Mutating a nanobody against a Hyphomicrobiales polyketide cyclase/dehydrase

The target is a polyketide cyclase/dehydrase from Hyphomicrobiales: MTIYKSRIIPVSIDRDWREVYDFASIPENFQRWAAGLGRRFEQSGEEWTAEDPDGRLIRIRFSRPNEFGVLDHIVFIEEKETRNAVRVVPNGTGAEVMFTLLKAPEMKDETFAADAAAVGRDLHALKALLER

The starting nanobody, numbered sequentially along its chain: QVQLQESGGGLVQAGGSLRLSCAASGTDIEITNMGWYRQAPGKQREWVAGIYTAGKTIYADFVKGRFTISRDNAKNTVFLQMNSLKPEDTAVYYCNRFRWYDGSAYGPWGKGTQVTVSS

In silico complex, binder last:
């Protein structure tokens, strides 16, 4: 039985949590705040595809719209899949967005720390966009 | 704090056209899903059209290509161009924010704008 190292990366957004969810859960909006998509973010069937800055193909499978605040998605790069658990919940009159980052056993600590920092930047971009 | 002000309604003969406006304050329509609804006398309010934050538009089946939703983000205003109007389009028209999940309106509602189509 193996439990991976984890980190929850949060952001508080001063906007109704349902509006935060509605914006963040629409796949077309993902490129407006998630920096790692590079270019050509397009729908392909039930998945979305993009090129990362290094030219690699990214495939993303998003959760279906739901009333529970679930923003989970699966990212596929070069046959490797990463499952991202993301939640939006009420926080007073606003929202709390929480990204659970898990460290795969083969991942270096430096890579895990860089991923956490990148997620933090993306969540703060989402905050800035929605509080404008 | 969200305020929605509908305008542009009036009396028009069947086959005519009207353009409705929805001026919004307290919300930024560029990052909000906006829609039009209508309520005829004795009937429930029904969804007419929507425009998503990314710009994609969707319409109720009864529109059948006669109406076009659009927006001007700089003016924070949503529009409904209504062509080929029929007497059954007679209703008070409202704009609102809507949930992506099921299309339901957030509220609050404005006063609406009356559209009356004579035969």
């Amino acid at each position: 039985m193996t439990i991976y190292k984890s980190r929850i990366i949060p952001v508080s957004i001063d906007r109704d949590w349902r509006e935060v969810y509605d914006f963040a859960s629409i796949p077309e909006n993902f490129q407006r705040w998630a920096a790692g998509l590079g270019r050509r973010f397009e729908q392909s069937g039930e998945e979305w595809t993009a090129e990362d800055p290094d030219g690699r193909l990214i495939r993303i499978r998003f959760s279906r719209p739901n009333e529970f605040g679930v923003l989970d998605h699966i990212v596929f790069i070069e046959e490797k899949e990463t499952r991202n658990a993301v939640r939006v919940v009420p926080n007073g009159t606003g929202a709390e967005v929480m990204f659970t980052l898990l460290k795969a056993p083969e991942m270096k600590d430096e890579t895990f720390a860089a991923d956490a920092a990148a997620v933090g930047r993306d969540l703060h971009a989402l905050k800035a966009l929605l509080e404008r | 704090q969200v305020q929605l002000q509908e305008s542009g309604g009036g009396l028009v003969q069947a086959g005519g056209s009207l353009r409705l406006s929805c001026a919004a304050s307290g919300t930024d329509i560029e990052i909000t899903n906006m829609g039009w609804y209508r309520q005829a006398p004795g009937k429930q309010r029904e969804w007419v059209a929507g425009i998503y934050t990314a710009g994609k538009t969707i319409y109720a089946d009864f529109v059948k290509g006669r109406f076009t939703i659009s927006r001007d983000n700089a003016k924070n205003t949503v529009f409904l161009q209504m062509n080929s109007l029929k007497p059954e389009d007679t209703a008070v028209y409202y704009c609102n924010r809507f949930r992506w999940y099921d299309g339901s309106a957030y509220g609050p509602w404005g006063k609406g704008t009356q559209v009356t189509v004579s035969s």

All structures and outcomes here are computed predictions, not measurements.

Trial 1. E30I changes a CDR1 glutamate that forms salt bridges with the target's R32 and R132. With the starting design as the baseline, the mutation is predicted to render the binder far less potent. No reliable pose emerges, but the likely problem is that isoleucine leaves both arginines without their acidic partner.

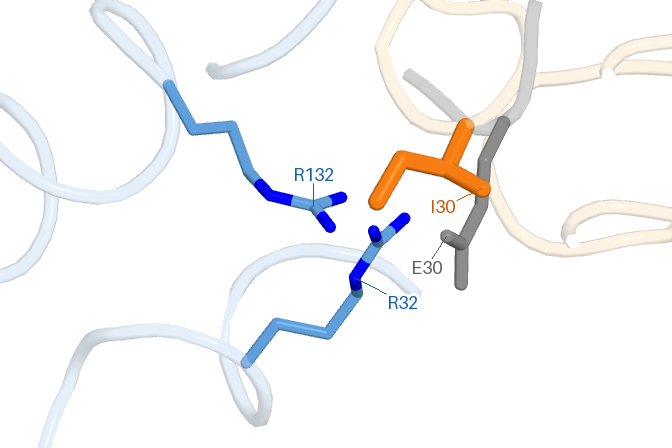
E30I beside target R32 and R132, with the old side chain gray, the new one orange and target residues blue. Each close-up shows one of several predicted models, with close polar atoms joined by dashes; the text counts only contacts that most of the models share.

Trial 2. R99K replaces a CDR3 arginine that forms a salt bridge with target D22 and lies against target R18, despite their like charges. The variant should bind less tightly than the baseline, according to the prediction. Its placement is uncertain. Since lysine keeps the charge, arginine's reach or flat guanidinium group probably matters too.

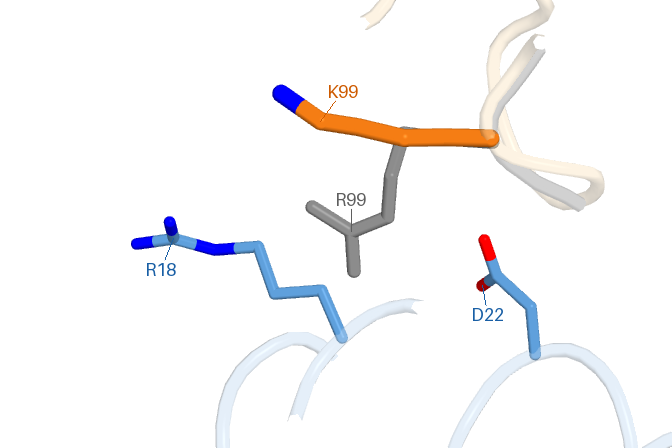
R99K with target R18 and D22.

Trial 3. T53I alters a CDR2 threonine that rests against target F23 and hydrogen-bonds to target N29. Predicted engagement of the target wanes sharply, and the complex cannot be modelled with confidence. Isoleucine has no hydroxyl to offer N29, and its extra bulk may not fit.

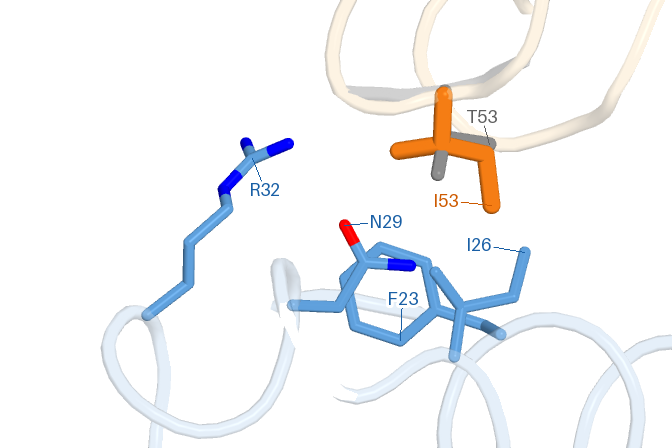
T53I laid onto the earlier design's pose, with target F23, I26, N29 and R32.

Trial 4. T53S takes a methyl group off the same threonine, next to target F23 and N29. The mutation boosts predicted affinity and becomes part of the baseline. Serine keeps the N29 hydrogen bond but gives up the F23 contact. Elsewhere, binder W100 gains a hydrogen bond to target S25, and binder I31 loses contact with target R132. Together with T53I, this suggests the site prefers a small polar group to hydrophobic bulk.

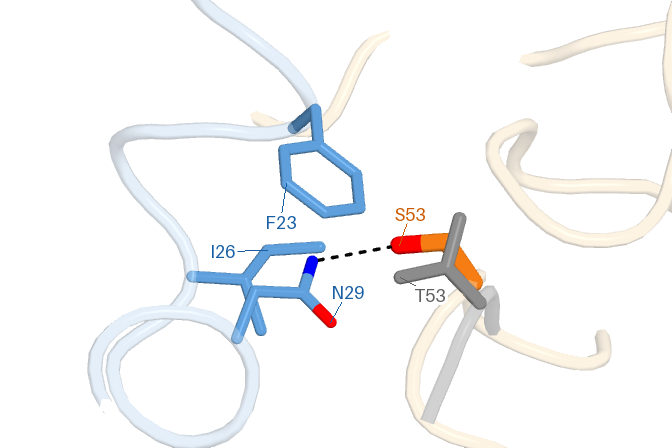
T53S with target F23, I26 and N29.

Trial 5. N33E puts a charge on a CDR1 residue that only grazes target D22 and I26. In the model, this renders the binder much less potent than the baseline. There is no dependable pose to inspect, though repulsion between the new carboxylate and D22 is a reasonable guess.

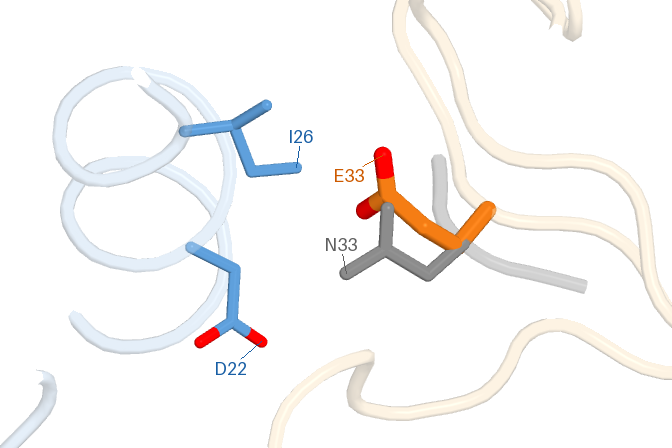
N33E with target D22 and I26.

Trial 6. Y106N removes a CDR3 tyrosine that lies against target R18 and E19 and hydrogen-bonds to both the R18 backbone and target D22. The variant is expected to bind less tightly than the baseline. Asparagine makes only marginal contact with those three residues, so it is probably too short to do the tyrosine's job.

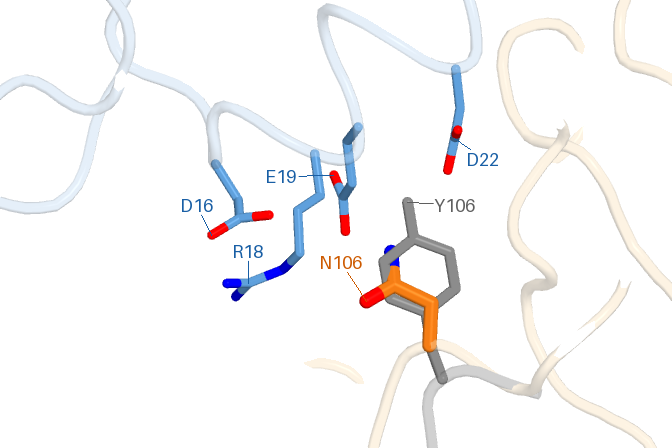
Y106N with target D16, R18, E19 and D22.

Trial 7. Y106H puts a smaller ring in place of that tyrosine, beside target R18, E19 and D22. Modelled engagement wanes relative to the baseline. Histidine still rests on E19 but makes neither hydrogen bond. Binder I31 regains target R132, while binder W100 loses its packing against target S25. A ring alone seems insufficient, and tyrosine's length and hydroxyl probably both count.

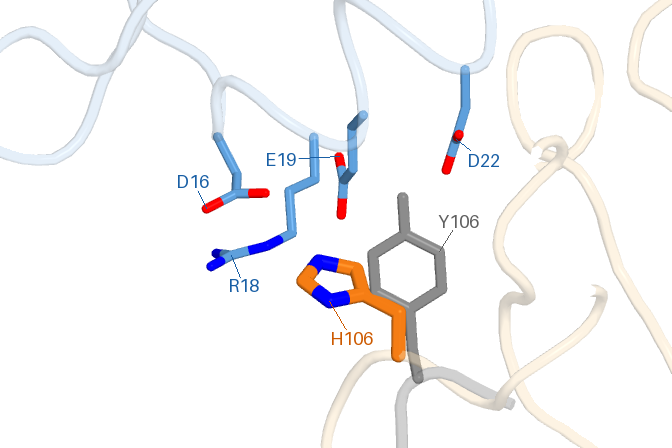
Y106H with target D16, R18, E19 and D22.

Trial 8. R99E reverses the charge of the binder arginine that pairs with target D22 and leans on target R18. The mutation severely compromises predicted affinity, and no trustworthy pose results. Glutamate might in principle attract R18, but losing the salt bridge and facing D22 with a like charge apparently outweigh that.

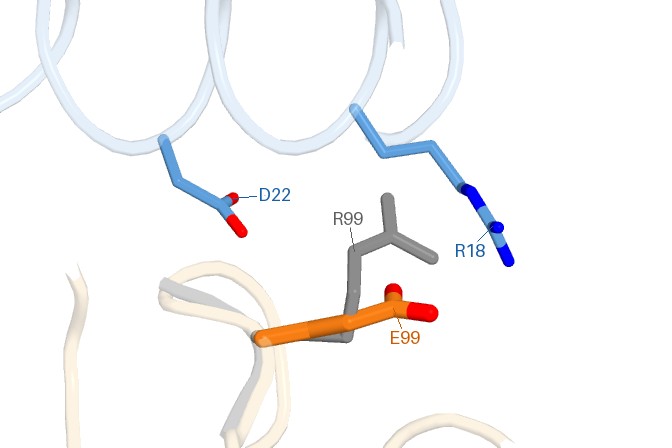
R99E with target R18 and D22.

Trial 9. D28T changes a CDR1 aspartate that forms a salt bridge with target R132 in the starting design but only brushes it in the current baseline. The binder is predicted to be neither more nor less potent, so D28 stays. Threonine is just as loosely in touch with R132, which suggests this charge contributes little here.

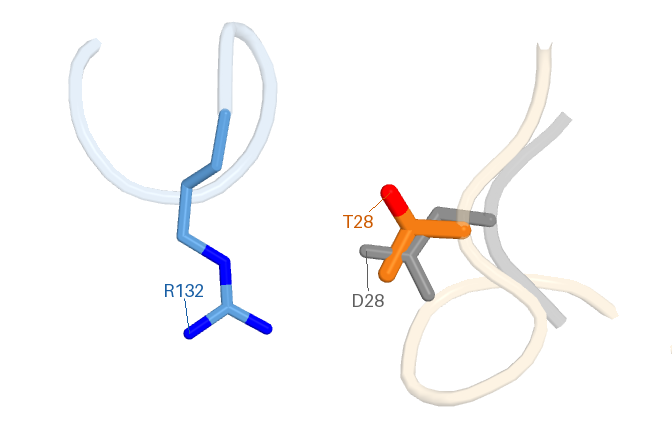
D28T with target R132.

Trial 10. I31M replaces a CDR1 isoleucine that sits against target F23 and L130. The variant should bind about as well as the baseline in the prediction, and it is not carried forward. Methionine keeps both contacts and also reaches target R32 and R132. The extra contacts bring no clear gain, perhaps because a flexible side chain costs more to hold in place.

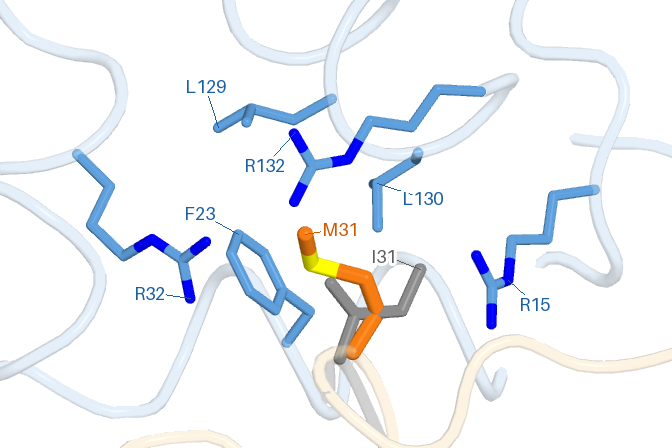
I31M with target R15, F23, R32, L129, L130 and R132.

Trial 11. I31L swaps that isoleucine, on target F23 and L130, for its isomer. Predicted engagement intensifies, and L31 joins S53 in the baseline. Leucine retains both contacts and adds target L129 and R132. Moving the branch one carbon outward probably gives a better fit to this largely hydrophobic patch without adding volume.

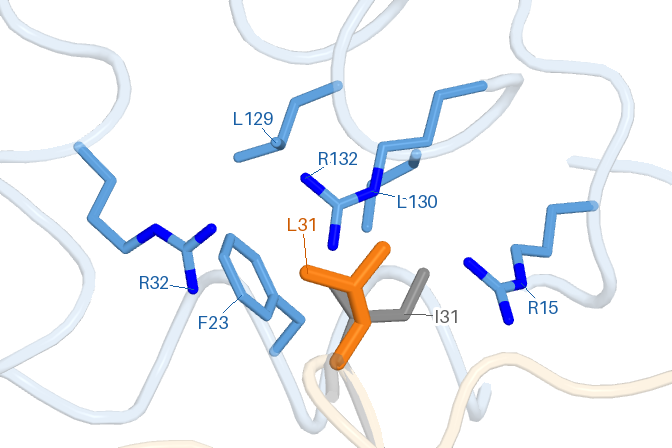
I31L with target R15, F23, R32, L129, L130 and R132.

Trial 12. L31W replaces the new leucine, which touches target F23, L129, L130 and R132. The mutation badly compromises computed affinity. The model cannot place the variant with any certainty, and the simplest reading is that the indole is too large for the space leucine fills.

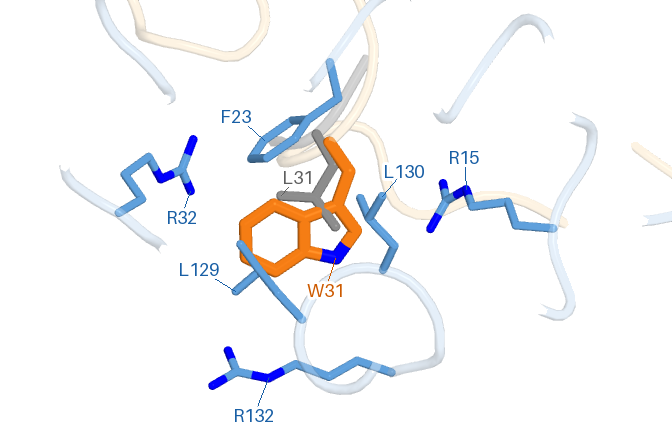
L31W with target R15, F23, R32, L129, L130 and R132.

Trial 13. Y52N changes a CDR2 tyrosine that hardly contacts target I26. It is predicted to render the binder far more potent, and the baseline now carries L31, N52 and S53. Asparagine packs against I26. Binder R99 adds packing against target D22, although binder R97 moves near the like-charged target R18 and binder W100 loses its hydrogen bond to target S25. Removing a bulky ring may let the surfaces seat better, but the contacts alone do not explain so large a gain.

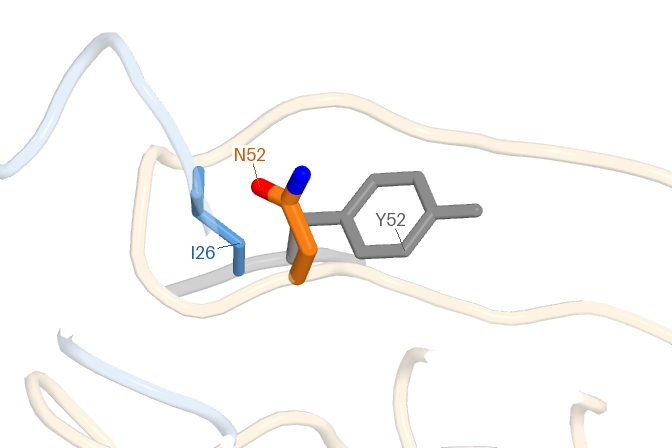
Y52N with target I26.

Trial 14. R99I removes the charge from the binder arginine, which now packs against target R18 and D22 and keeps its salt bridge to D22. By prediction, the variant should bind far less tightly than the baseline. Isoleucine touches both residues but cannot form the salt bridge, and neighbouring binder W100 loses its packing against target D22 and P65. Binder N33 gains a hydrogen bond to D22, binder S53 reaches target F23, and binder R97 moves away from R18, evidently without compensating. All three substitutions at 99 point to a need for arginine's charge and shape together.

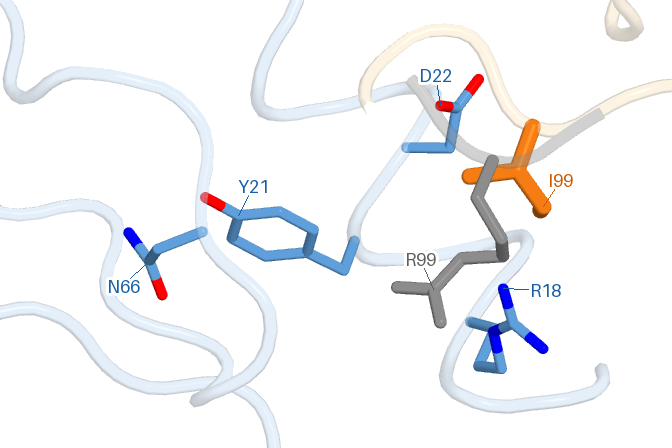
R99I with target R18, Y21, D22 and N66.

Trial 15. F98Y adds a hydroxyl to a CDR3 phenylalanine that only skims target D22. Predicted engagement persists essentially unchanged, and the baseline keeps F98. Tyrosine is equally peripheral, so its hydroxyl seems to find no useful partner. Other shifts have no evident net effect: binder L31 touches target R15, binder S53 touches target F23, and binder R97 draws away from target R18.

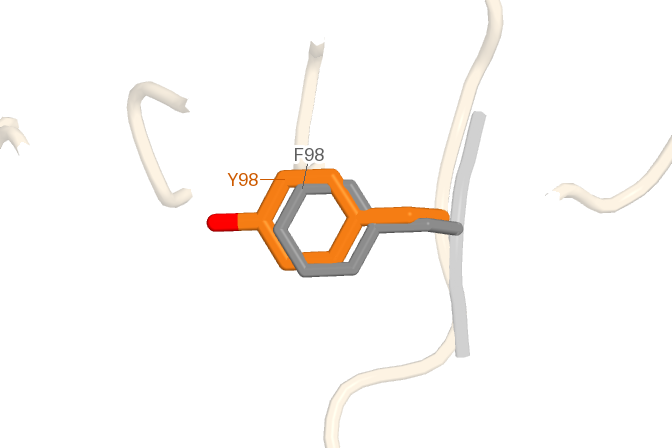
Close-up of F98Y, with no target residue near enough to be drawn.

Trial 16. L31F puts a phenyl ring where the binder's leucine meets target F23, L129, L130 and R132. The mutation compromises predicted affinity. Phenylalanine keeps the first three contacts but loses R132, as does binder D28, which has a salt bridge to it in this baseline. Binder R99's packing against target D22 and binder W100's backbone hydrogen bond to D22 also disappear. As with tryptophan, the ring is probably too bulky and may nudge the binder out of place.

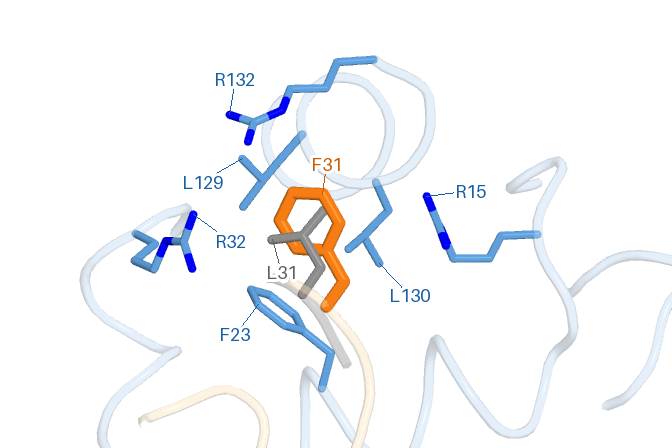
L31F with target R15, F23, R32, L129, L130 and R132.

Trial 17. Y101H changes a CDR3 tyrosine that lies along the target loop of P65, N66 and E67 and hydrogen-bonds to E67. This leaves the binder about as potent in the model, so Y101 remains. Histidine covers the same three residues without the hydrogen bond, suggesting that ring packing matters more here than the hydroxyl.

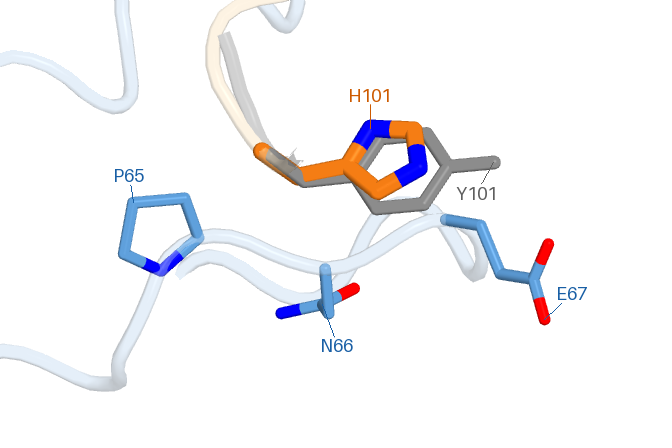
Y101H with target P65, N66 and E67.

Trial 18. F98D puts an aspartate in place of the binder phenylalanine on the fringe of target D22. The variant is expected to bind much less tightly than the baseline. Aspartate itself hardly touches D22, yet binder W100 loses both its packing and its backbone hydrogen bond there. Binder S53 gains target F23, and binder R97 leaves target R18. Since tyrosine is tolerated, the ring at 98 may support the shape of CDR3, and an acid near D22 may also be repelled.

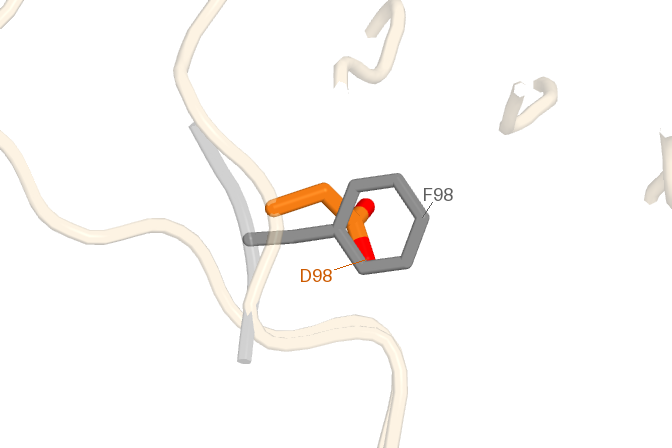
Close-up of F98D, with no target residue near enough to be drawn.

The best design overall comes from trial 13 and combines I31L, Y52N and T53S. It has a confidently modelled interface and is predicted to bind far better than the starting nanobody.

Its sequence is: QVQLQESGGGLVQAGGSLRLSCAASGTDIELTNMGWYRQAPGKQREWVAGINSAGKTIYADFVKGRFTISRDNAKNTVFLQMNSLKPEDTAVYYCNRFRWYDGSAYGPWGKGTQVTVSS

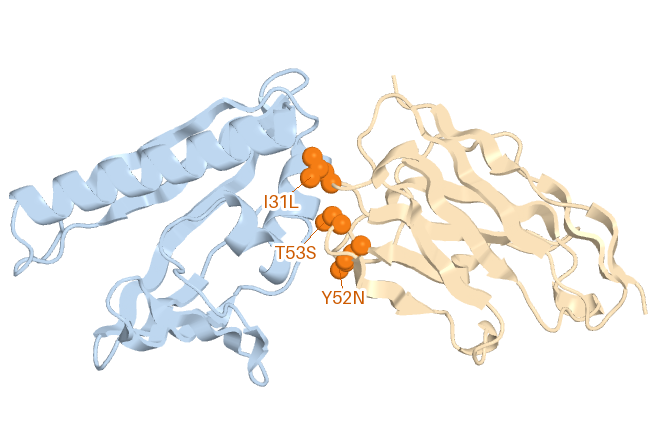
The final complex, with the target pale blue, the binder pale orange and the side chains that differ from the start as orange spheres.

So what does this target want? In CDR3, the predictions favor a binder built around target D22, with R99 supplying a salt bridge and Y106 a hydrogen bond plus packing against target R18 and E19. Every replacement tried at either position fares worse. Binder position 98 does well with phenylalanine or tyrosine, and 101 with tyrosine or histidine along the target's P65 to E67 loop. Binder W100 also covers target D22, I26 and P65, while binder R97 and K56 pair with target E19 and E28, respectively, but these three positions are untested.

In CDR1, the predictions favor keeping E30 opposite target R32 and R132, whereas the charge at binder position 28 looks dispensable. Leucine is the best residue tried at 31, against target F23, L129 and L130. In CDR2, they favor small polar side chains: asparagine at 52 beside target I26, and serine at 53 to hydrogen-bond with target N29.

The predictions argue against acids near target D22 (binder positions 33, 98 and 99), aromatic rings at 31, and isoleucine in place of the polar contacts at 30, 53 or 99. All three retained mutations keep or reduce side-chain size, which suggests that fit matters more on this surface than added bulk.